Interviewer: The site features a phenylalanine set between prolines in the tail of the target, a bacterial ferredoxin. Here are the sequences.

Target: METELKAAVASLGLEQYRRHIFLCADQTEAKCCAKEAGLAAWEFLKARLKELKLVGPEPLVFRTKANCLRVCVQGPVAVVYPEGVWYHSCHPPVLERIIQEHLIGGRVVTEFAFATNPHFGPA

Starting nanobody: QVQLQESGGGLVQAGGSLRLSCAASGNSISTYEMGWYRQAPGKEREFVAGILVFTTKYADSVKGRFTISRDNAKNTVYLQMNSLKPEDTAVYYCAAYDKLTRVRYWGQGTQVTVSS

Computed backbone of the complex, before any changes:
């Protein structure tokens, strides 16, 4: 593995975080919400995760800005993996709840969840 | 770590109803794929019903007769079993699958016996 990639893996803790949030923001067309609202939500998420020390080389959480998540209503839209829970109306107050209850506490914010993607396995 | 305790099993006449409960302790089950499985004598354990948040799935053999539900405040999952048949006789197990750690936890099981 190349030295630059090894350095990135280490500095971002790519093999250590537990949950990954994807947030729909910065859309070319403002279909799910106003572009300013999506960018404000994204900036809040970045700043808040950093403030809580949830990102970095020993992270609990990883975050990704997605240009579009294909759900173009009631945005900003987010999805949290590995559980596969989709959230609507992810403005800063809702993102704060997702951070505290789901990303940290392992509890779904049910009132803003609108879809899940379970894989019920055999015995 | 999650510990699961089933209750509500017993003996019931065909056509009757039972409600199974699965109380979880040790951690919140809010993000877990919760499920009920059953094993009849001489058979392999089989999936009965599952729930993740509000999404449910049922084995074909129980659709329309069984309903899975959850109460997050009580950290408990339920299986309402209606129109019971002798072929529903089995030990019923509660399972919790943590998608975060990929660990599956099992309860001890509760016996359901349906007499004709």
């Amino acid at each position: 593995m190349e030295t630059e990639l090894k350095a990135a893996v280490a500095s971002l803790g790519l093999e250590q975080y537990r949950r990954h949030i994807f947030l729909c923001a910065d859309q070319t067309e403002a279909k799910c919400c106003a572009k300013e609202a999506g960018l404000a939500a994204w900036e809040f998420l970045k700043a808040r995760l950093k403030e809580l020390k949830l990102v970095g080389p020993e992270p609990l959480v990883f975050r990704t800005k997605a240009n579009c998540l294909r759900v173009c209503v009631q945005g900003p839209v987010a999805v949290v993996y590995p559980e596969g829970v989709w959230y609507h109306s992810c403005h800063p107050p809702v993102l704060e709840r997702i951070i505290q209850e789901h990303l940290i506490g392992g509890r779904v914010v049910t009132e803003f969840a609108f879809a899940t993607n379970p894989h019920f396995g055999p015995a | 770590q999650v510990q699961l305790q089933e209750s509500g099993g017993g003996l019931v006449q065909a056509g009757g109803s039972l409600r199974l409960s699965c109380a979880a302790s040790g951690n919140s089950i809010s993000t877990y794929e919760m499920g009920w499985y059953r094993q009849a004598p001489g058979k392999e354990r089989e999936f009965v019903a599952g729930i993740l948040v509000f999404t449910t799935k049922y084995a074909d053999s129980v659709k329309g007769r069984f309903t899975i539900s959850r109460d997050n405040a009580k950290n408990t999952v339920y299986l309402q079993m209606n129109s019971l048949k002798p072929e529903d006789t089995a030990v019923y197990y509660c399972a919790a699958y943590d998608k975060l750690t990929r660990v599956r936890y099992w309860g001890q099981g509760t016996q359901v016996t349906v007499s004709s």

How do they meet?

Designer: Every structure and outcome here is computed by a predictive model, not measured. Numbering is sequential along each chain, not an antibody scheme. The binder's CDR1, CDR2 and framework surround that phenylalanine, target Phe120. CDR2 also covers the strand ending at target Thr116, CDR1 reaches Arg107 and Val108, and CDR3 meets Arg18, Arg19, Pro82 and Glu83. Each mutant is compared with the reference, the best design so far.

Interviewer: Is the serine 30 to asparagine mutant predicted to bind better, worse or the same?

Designer: About the same, so the reference stays. This CDR1 position still lies against target Arg107 and hydrogen-bonds to the Val108 backbone. Asparagine packs on Val108 too, but one small polar residue seems to serve as well as the other.

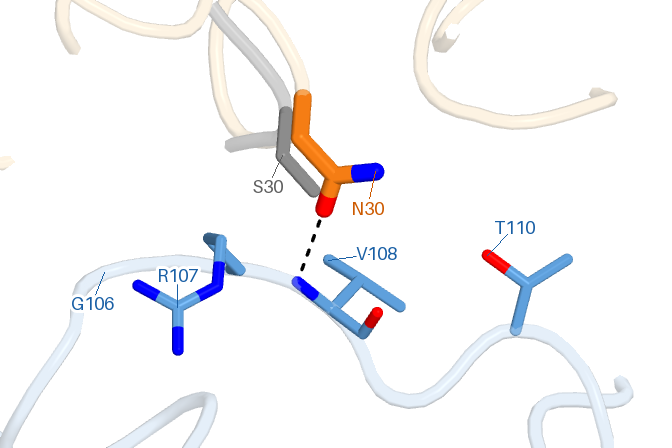
Serine 30 to asparagine near target Arg107 and Val108, with the old side chain gray, the new one orange and target residues blue. Dashes in these pictures mark polar contacts in a single prediction; some don't hold up in repeat predictions, and the text doesn't count them.

Interviewer: Does phenylalanine 54 to leucine, with lysine 57 to proline, leave predicted binding better or worse?

Designer: Far worse, with no reliable pose. In CDR2, Phe54 covers target Ala113 through Thr116, and Lys57 touches Phe120. Leucine offers less flat surface and proline constrains the backbone, so either could be responsible.

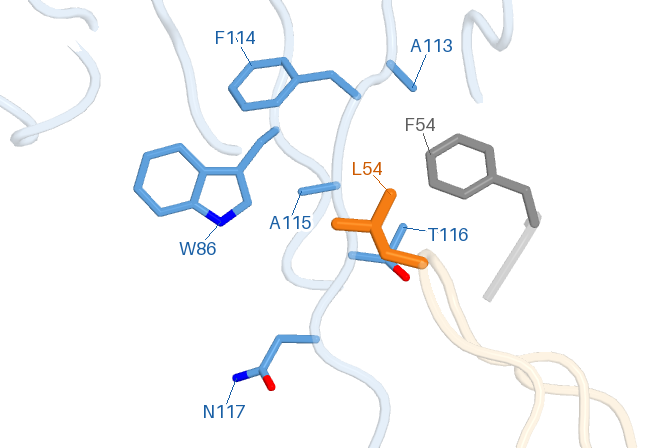
Phenylalanine 54 to leucine, overlaid on the reference pose beside target Ala113 through Thr116.

Interviewer: Would methionine 34 to tyrosine strengthen the modelled grip?

Designer: No, it weakens it, and the placement becomes uncertain. Met34 in CDR1 only grazes target Phe120, so the contacts don't explain the loss.

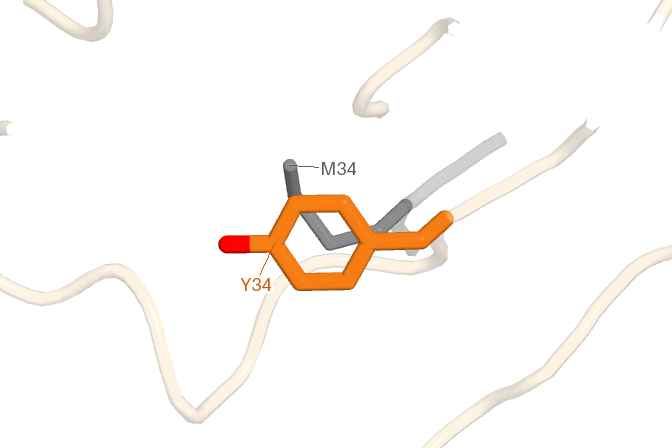
Methionine 34 to tyrosine, with no target residue close enough to draw.

Interviewer: How does leucine 52 to isoleucine affect the computed favourability of binding?

Designer: It is essentially unaffected. This CDR2 position keeps target Pro118 and Phe120 but loses Thr116, while binder Glu33 gains a hydrogen bond to the Phe120 backbone. The trade looks even, and leucine stays.

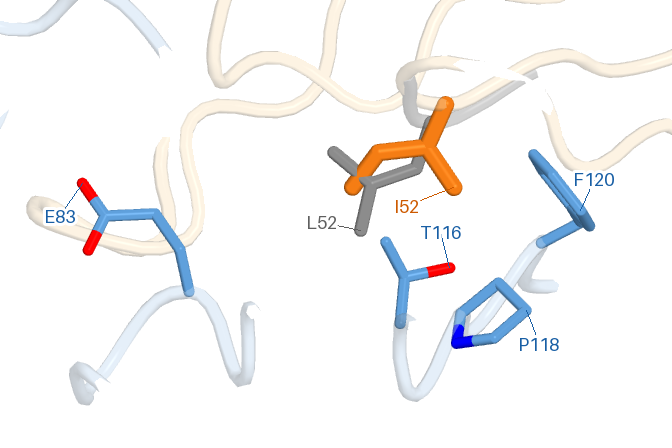
Leucine 52 to isoleucine near target Thr116, Pro118 and Phe120.

Interviewer: Is glutamate 33 to aspartate better, worse or the same in the prediction?

Designer: Far worse, and the model cannot settle on a complex. Glu33 in CDR1 lies along target Pro118, His119 and Phe120, hydrogen-bonding to the His119 backbone. Aspartate keeps the charge but is a carbon shorter, which suggests that reach matters.

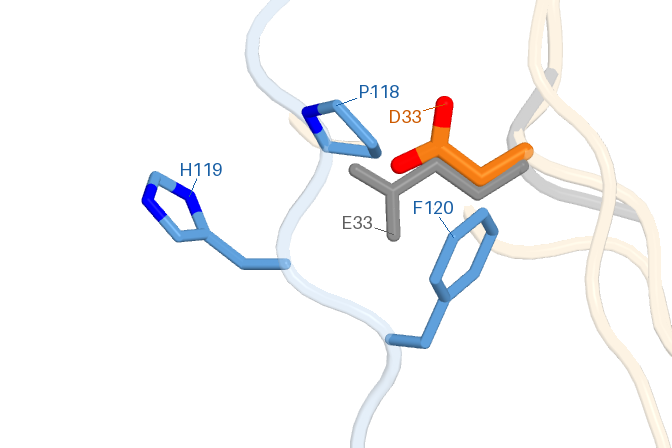
Glutamate 33 to aspartate, overlaid on the reference pose by target Pro118, His119 and Phe120.

Interviewer: Tell me whether lysine 99 to methionine leaves expected binding better or worse.

Designer: Neither; it looks about equal, and the reference stands. Lys99 in CDR3 hydrogen-bonds to the backbone of target Glu83 and Asn117. Methionine gives up those bonds and packs against Pro82 and Glu83, so the lysine's charge appears dispensable.

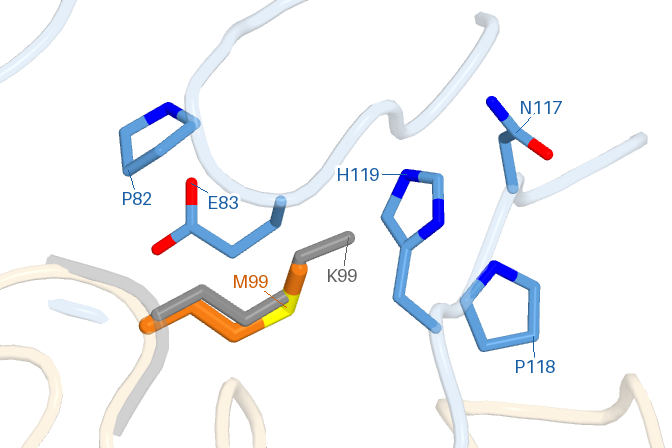
Lysine 99 to methionine near target Pro82, Glu83 and Asn117.

Interviewer: Would threonine 31 to aspartate, with isoleucine 51 to methionine, tighten the predicted hold?

Designer: No, it weakens greatly, leaving no dependable pose. Thr31 in CDR1 sits against target Glu83, Gly106 and Arg107, while Ile51 in CDR2 hardly reaches Phe120. Aspartate might be repelled by Glu83, but the replacements aren't separated.

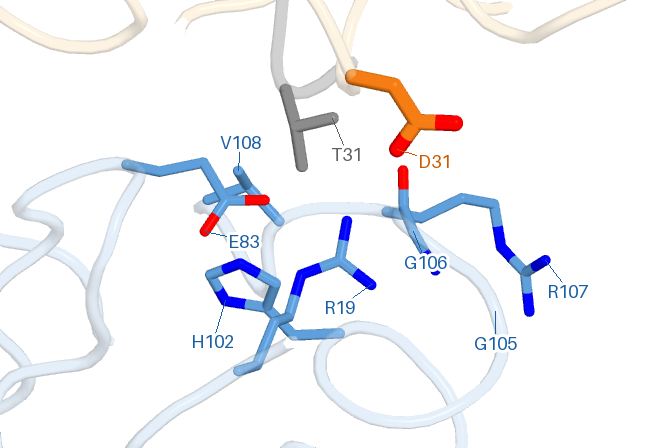
Threonine 31 to aspartate, overlaid on the reference pose near target Glu83, Gly106 and Arg107.

Interviewer: What does glycine 50 to alanine do to the computed favourability?

Designer: It drops sharply, with no convincing placement. Gly50 in CDR2 just brushes target Phe120. Even a methyl group may take space that ring needs, or disturb the binder's own packing.

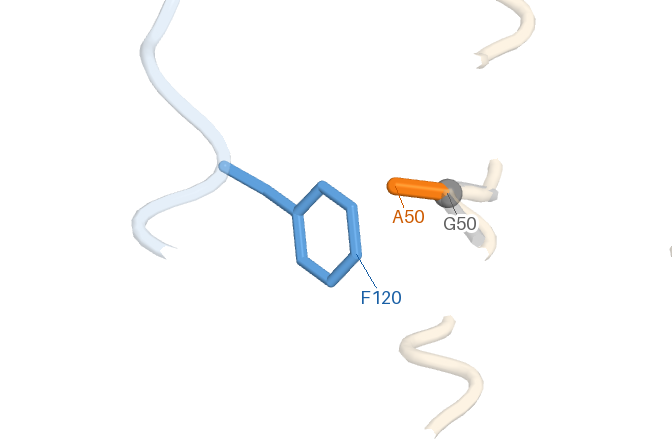
Glycine 50 to alanine, overlaid on the reference pose beside target Phe120.

Interviewer: Is serine 30 to aspartate, with leucine 100 to methionine, predicted to be better, worse or the same?

Designer: Worse, and the pose is uncertain. Aspartate might seem suited to target Arg107, but the mutant also alters Leu100 in CDR3, which rests on Arg18, Arg19 and Pro82. Flexible methionine may fit there less snugly, though either replacement could carry the cost.

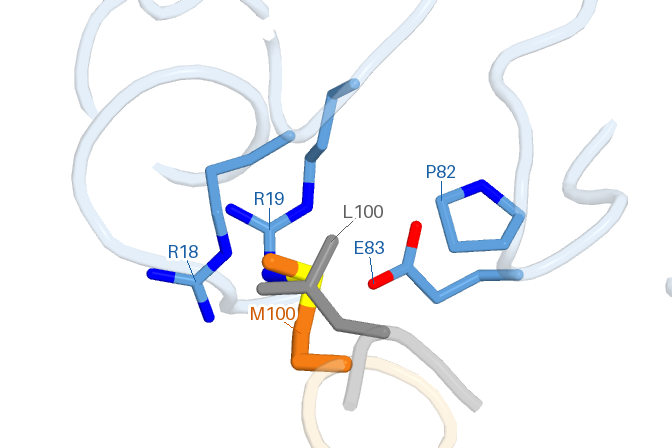
Leucine 100 to methionine near target Arg18, Arg19 and Pro82.

Interviewer: Does valine 53 to aspartate, with threonine 55 to tryptophan, help or hurt modelled binding?

Designer: It hurts badly, and no trustworthy complex emerges. In CDR2, Val53 packs against target Val108 and Thr116, while Thr55 hydrogen-bonds to Thr116 and touches Pro118. Burying a charge and swapping a hydroxyl for a bulky ring are both plausible causes.

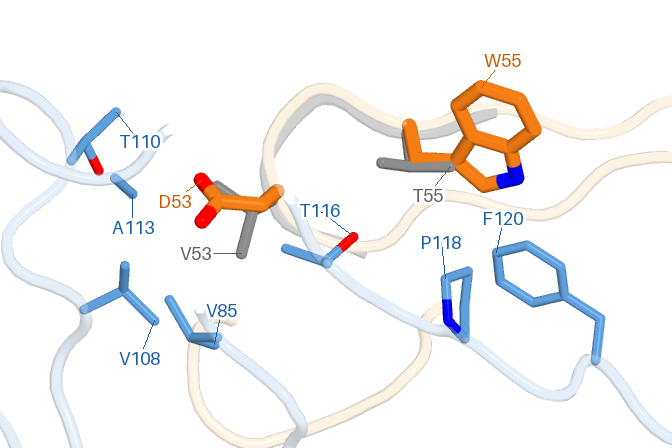
Valine 53 to aspartate and threonine 55 to tryptophan, overlaid on the reference pose near target Val108, Thr116 and Pro118.

Interviewer: Would serine 28 to arginine, with leucine 100 to tryptophan, strengthen the expected grip?

Designer: No, it is much weaker, with the position unresolved. Ser28 in CDR1 skims target Gly106 and Arg107, so arginine could bring like charges together. Tryptophan could also be too large for leucine's place by Arg18, Arg19 and Pro82.

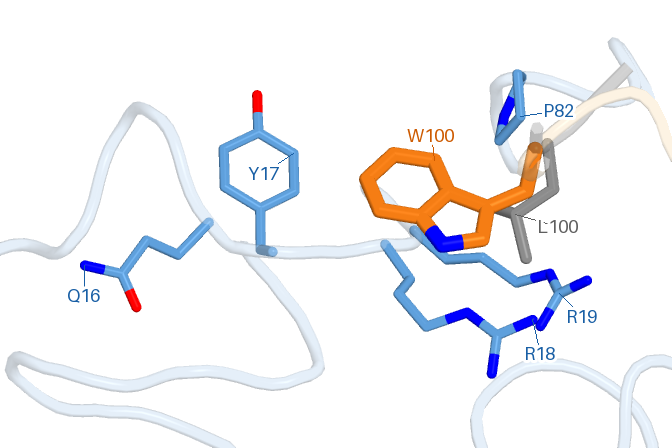
Leucine 100 to tryptophan near target Arg18, Arg19 and Pro82.

Interviewer: How is the predicted favourability affected by serine 30 to arginine?

Designer: It falls steeply, without a credible pose. Serine sits against target Arg107, so a long, positive side chain probably brings repulsion or crowding.

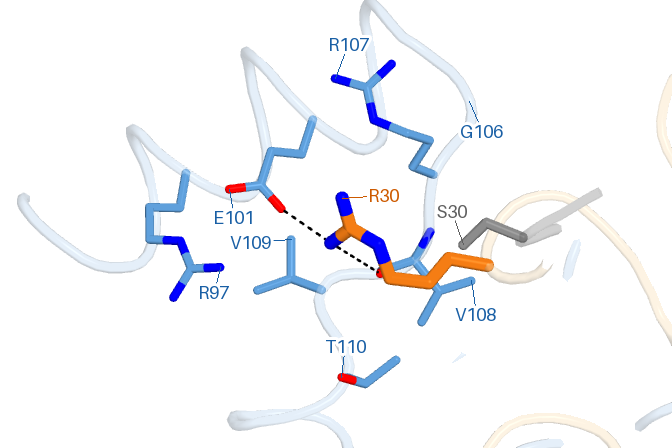
Serine 30 to arginine near target Arg107 and Val108.

Interviewer: Is serine 30 to glutamate, with lysine 99 to alanine, computed to be better, worse or the same?

Designer: Better, and this mutant becomes the reference. Glu30 keeps the contact with target Arg107 and the hydrogen bond to the Val108 backbone. Ala99 drops lysine's hydrogen bonds and rests on Pro82. Charge complementarity or reduced bulk could help, but neither replacement is isolated.

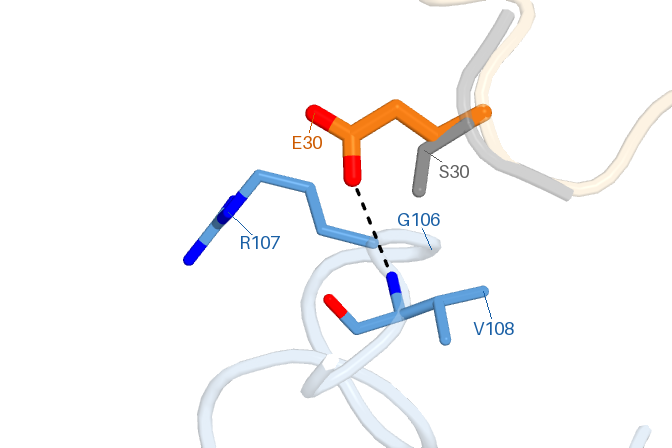
Serine 30 to glutamate near target Arg107 and Val108.

Interviewer: Does leucine 52 to tyrosine leave predicted binding better or worse?

Designer: Far better, so it is carried forward. Tyrosine retains the packing on target Thr116, Pro118 and Phe120 and extends to Glu83 and Val85, apparently filling space that leucine and isoleucine leave open. Binder Glu33 gains a hydrogen bond to the His119 side chain, and binder Tyr97 packs against that histidine. Some contacts go, including Glu30's bond to target Val108.

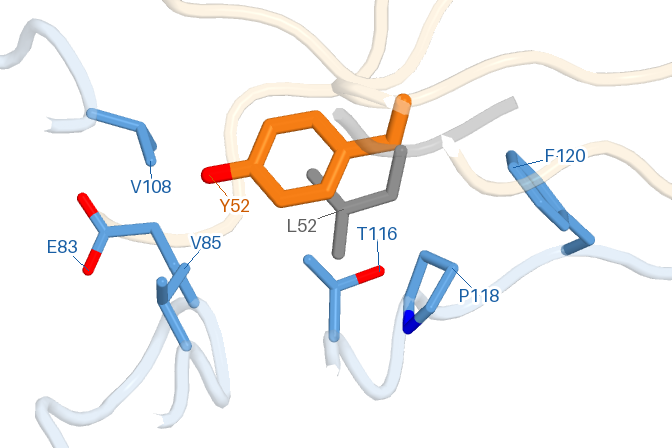
Leucine 52 to tyrosine among target Glu83, Val85, Thr116, Pro118 and Phe120.

Interviewer: Would glycine 50 to valine, with tyrosine 52 to arginine, strengthen the modelled grip?

Designer: No, it weakens drastically, and the pose is unreliable. Arginine puts a charge where the ring meets a largely nonpolar patch. Valine also adds bulk near target Phe120, where even alanine fares badly, so either might suffice.

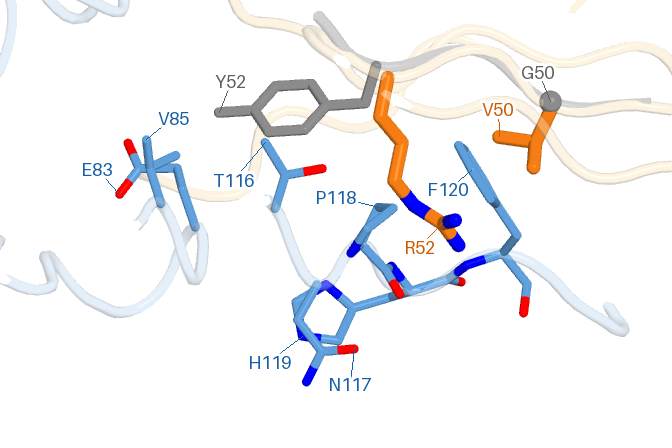
Glycine 50 to valine and tyrosine 52 to arginine, overlaid on the reference pose near target Val85, Pro118 and Phe120.

Interviewer: How does glutamate 30 to asparagine, with methionine 34 to tyrosine, affect the computed favourability?

Designer: It goes up, giving a new reference. Glu30 by now scarcely meets target Arg107, whereas Asn30 makes a backbone-to-backbone hydrogen bond with Val108 and packs on Thr110. Binder Tyr52 also reaches Val108. Tyr34, like methionine, only grazes Phe120. In the starting design, Asn30 is neutral and Tyr34 harmful, so their effects seem to depend on context, and neither gets sole credit.

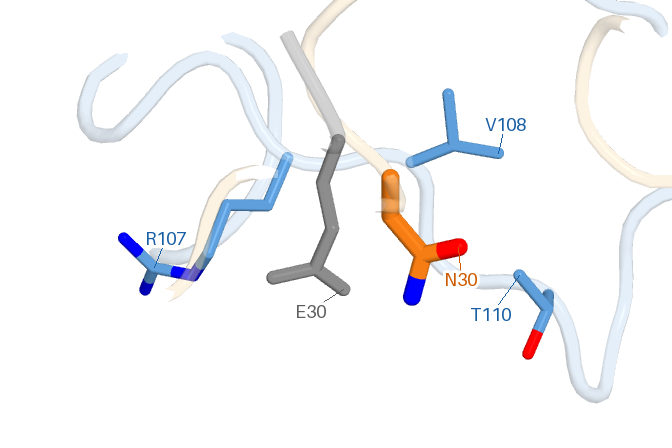
Glutamate 30 to asparagine near target Arg107, Val108 and Thr110.

Interviewer: Is glutamate 33 to isoleucine, with alanine 99 to tyrosine, predicted to be better, worse or the same?

Designer: Far worse. Ile33 touches target Phe120 but cannot make glutamate's hydrogen bonds to His119. Tyr99 keeps Pro82 and Glu83 and bonds to the His119 backbone itself, while binder Asn30 loses its bond to Val108. Losing glutamate is a likely cause, though tyrosine's bulk may contribute.

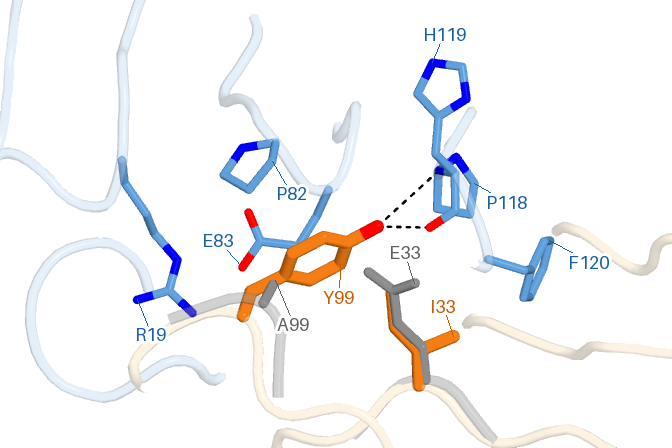
Glutamate 33 to isoleucine and alanine 99 to tyrosine near target Pro82, Glu83, His119 and Phe120, with the old binder overlaid on the new pose.

Interviewer: Tell me whether glutamate 33 to lysine, with leucine 100 to tryptophan, leaves expected binding better or worse.

Designer: Far worse. Lys33 leaves target His119 and bonds to the backbone of Phe120 and Pro122. Trp100 keeps Arg18 but loses Arg19 and Pro82. Binder framework residue Tyr37 lets go of Gly121 and Ala123, and its neighbour Phe47 loses Phe120. The tail seems poorly seated, though the blame can't be divided.

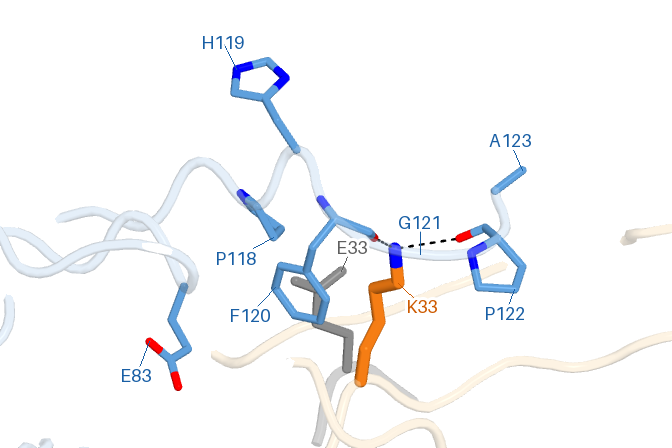
Glutamate 33 to lysine near target His119, Phe120 and Pro122.

Interviewer: Which design comes out best?

Designer: The one carrying serine 30 to asparagine, methionine 34 to tyrosine, leucine 52 to tyrosine and lysine 99 to alanine. It is predicted to bind far better than the start, with a confidently modelled interface.

Its sequence: QVQLQESGGGLVQAGGSLRLSCAASGNSINTYEYGWYRQAPGKEREFVAGIYVFTTKYADSVKGRFTISRDNAKNTVYLQMNSLKPEDTAVYYCAAYDALTRVRYWGQGTQVTVSS

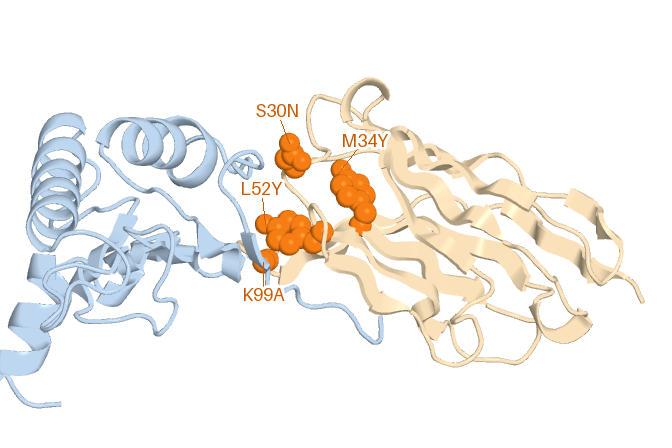
The final complex, with the target pale blue, the binder pale orange and side chains that differ from the start as orange spheres.

Interviewer: What does this target want from a binder?

Designer: The predictions most clearly favor tyrosine at binder position 52, spanning the patch from target Val85 to Phe120, glutamate at 33 to reach His119, and glycine at 50. Position 30 accepts serine, asparagine or glutamate, depending on context, and 99 needs no positive charge.

The best design also keeps hydrophobic Val53 and Phe54 and hydrogen-bonding Thr55 against the target's strand, Leu100 by target Pro82, and aromatic Tyr37, Phe47 and Tyr97 along the tail. The evidence for these is weaker, since they change only in pairs or not at all.

The predictions argue against shortening Glu33 or removing its acid group, adding a side chain at 50, placing arginine at 30 and, less certainly, putting tryptophan at 100.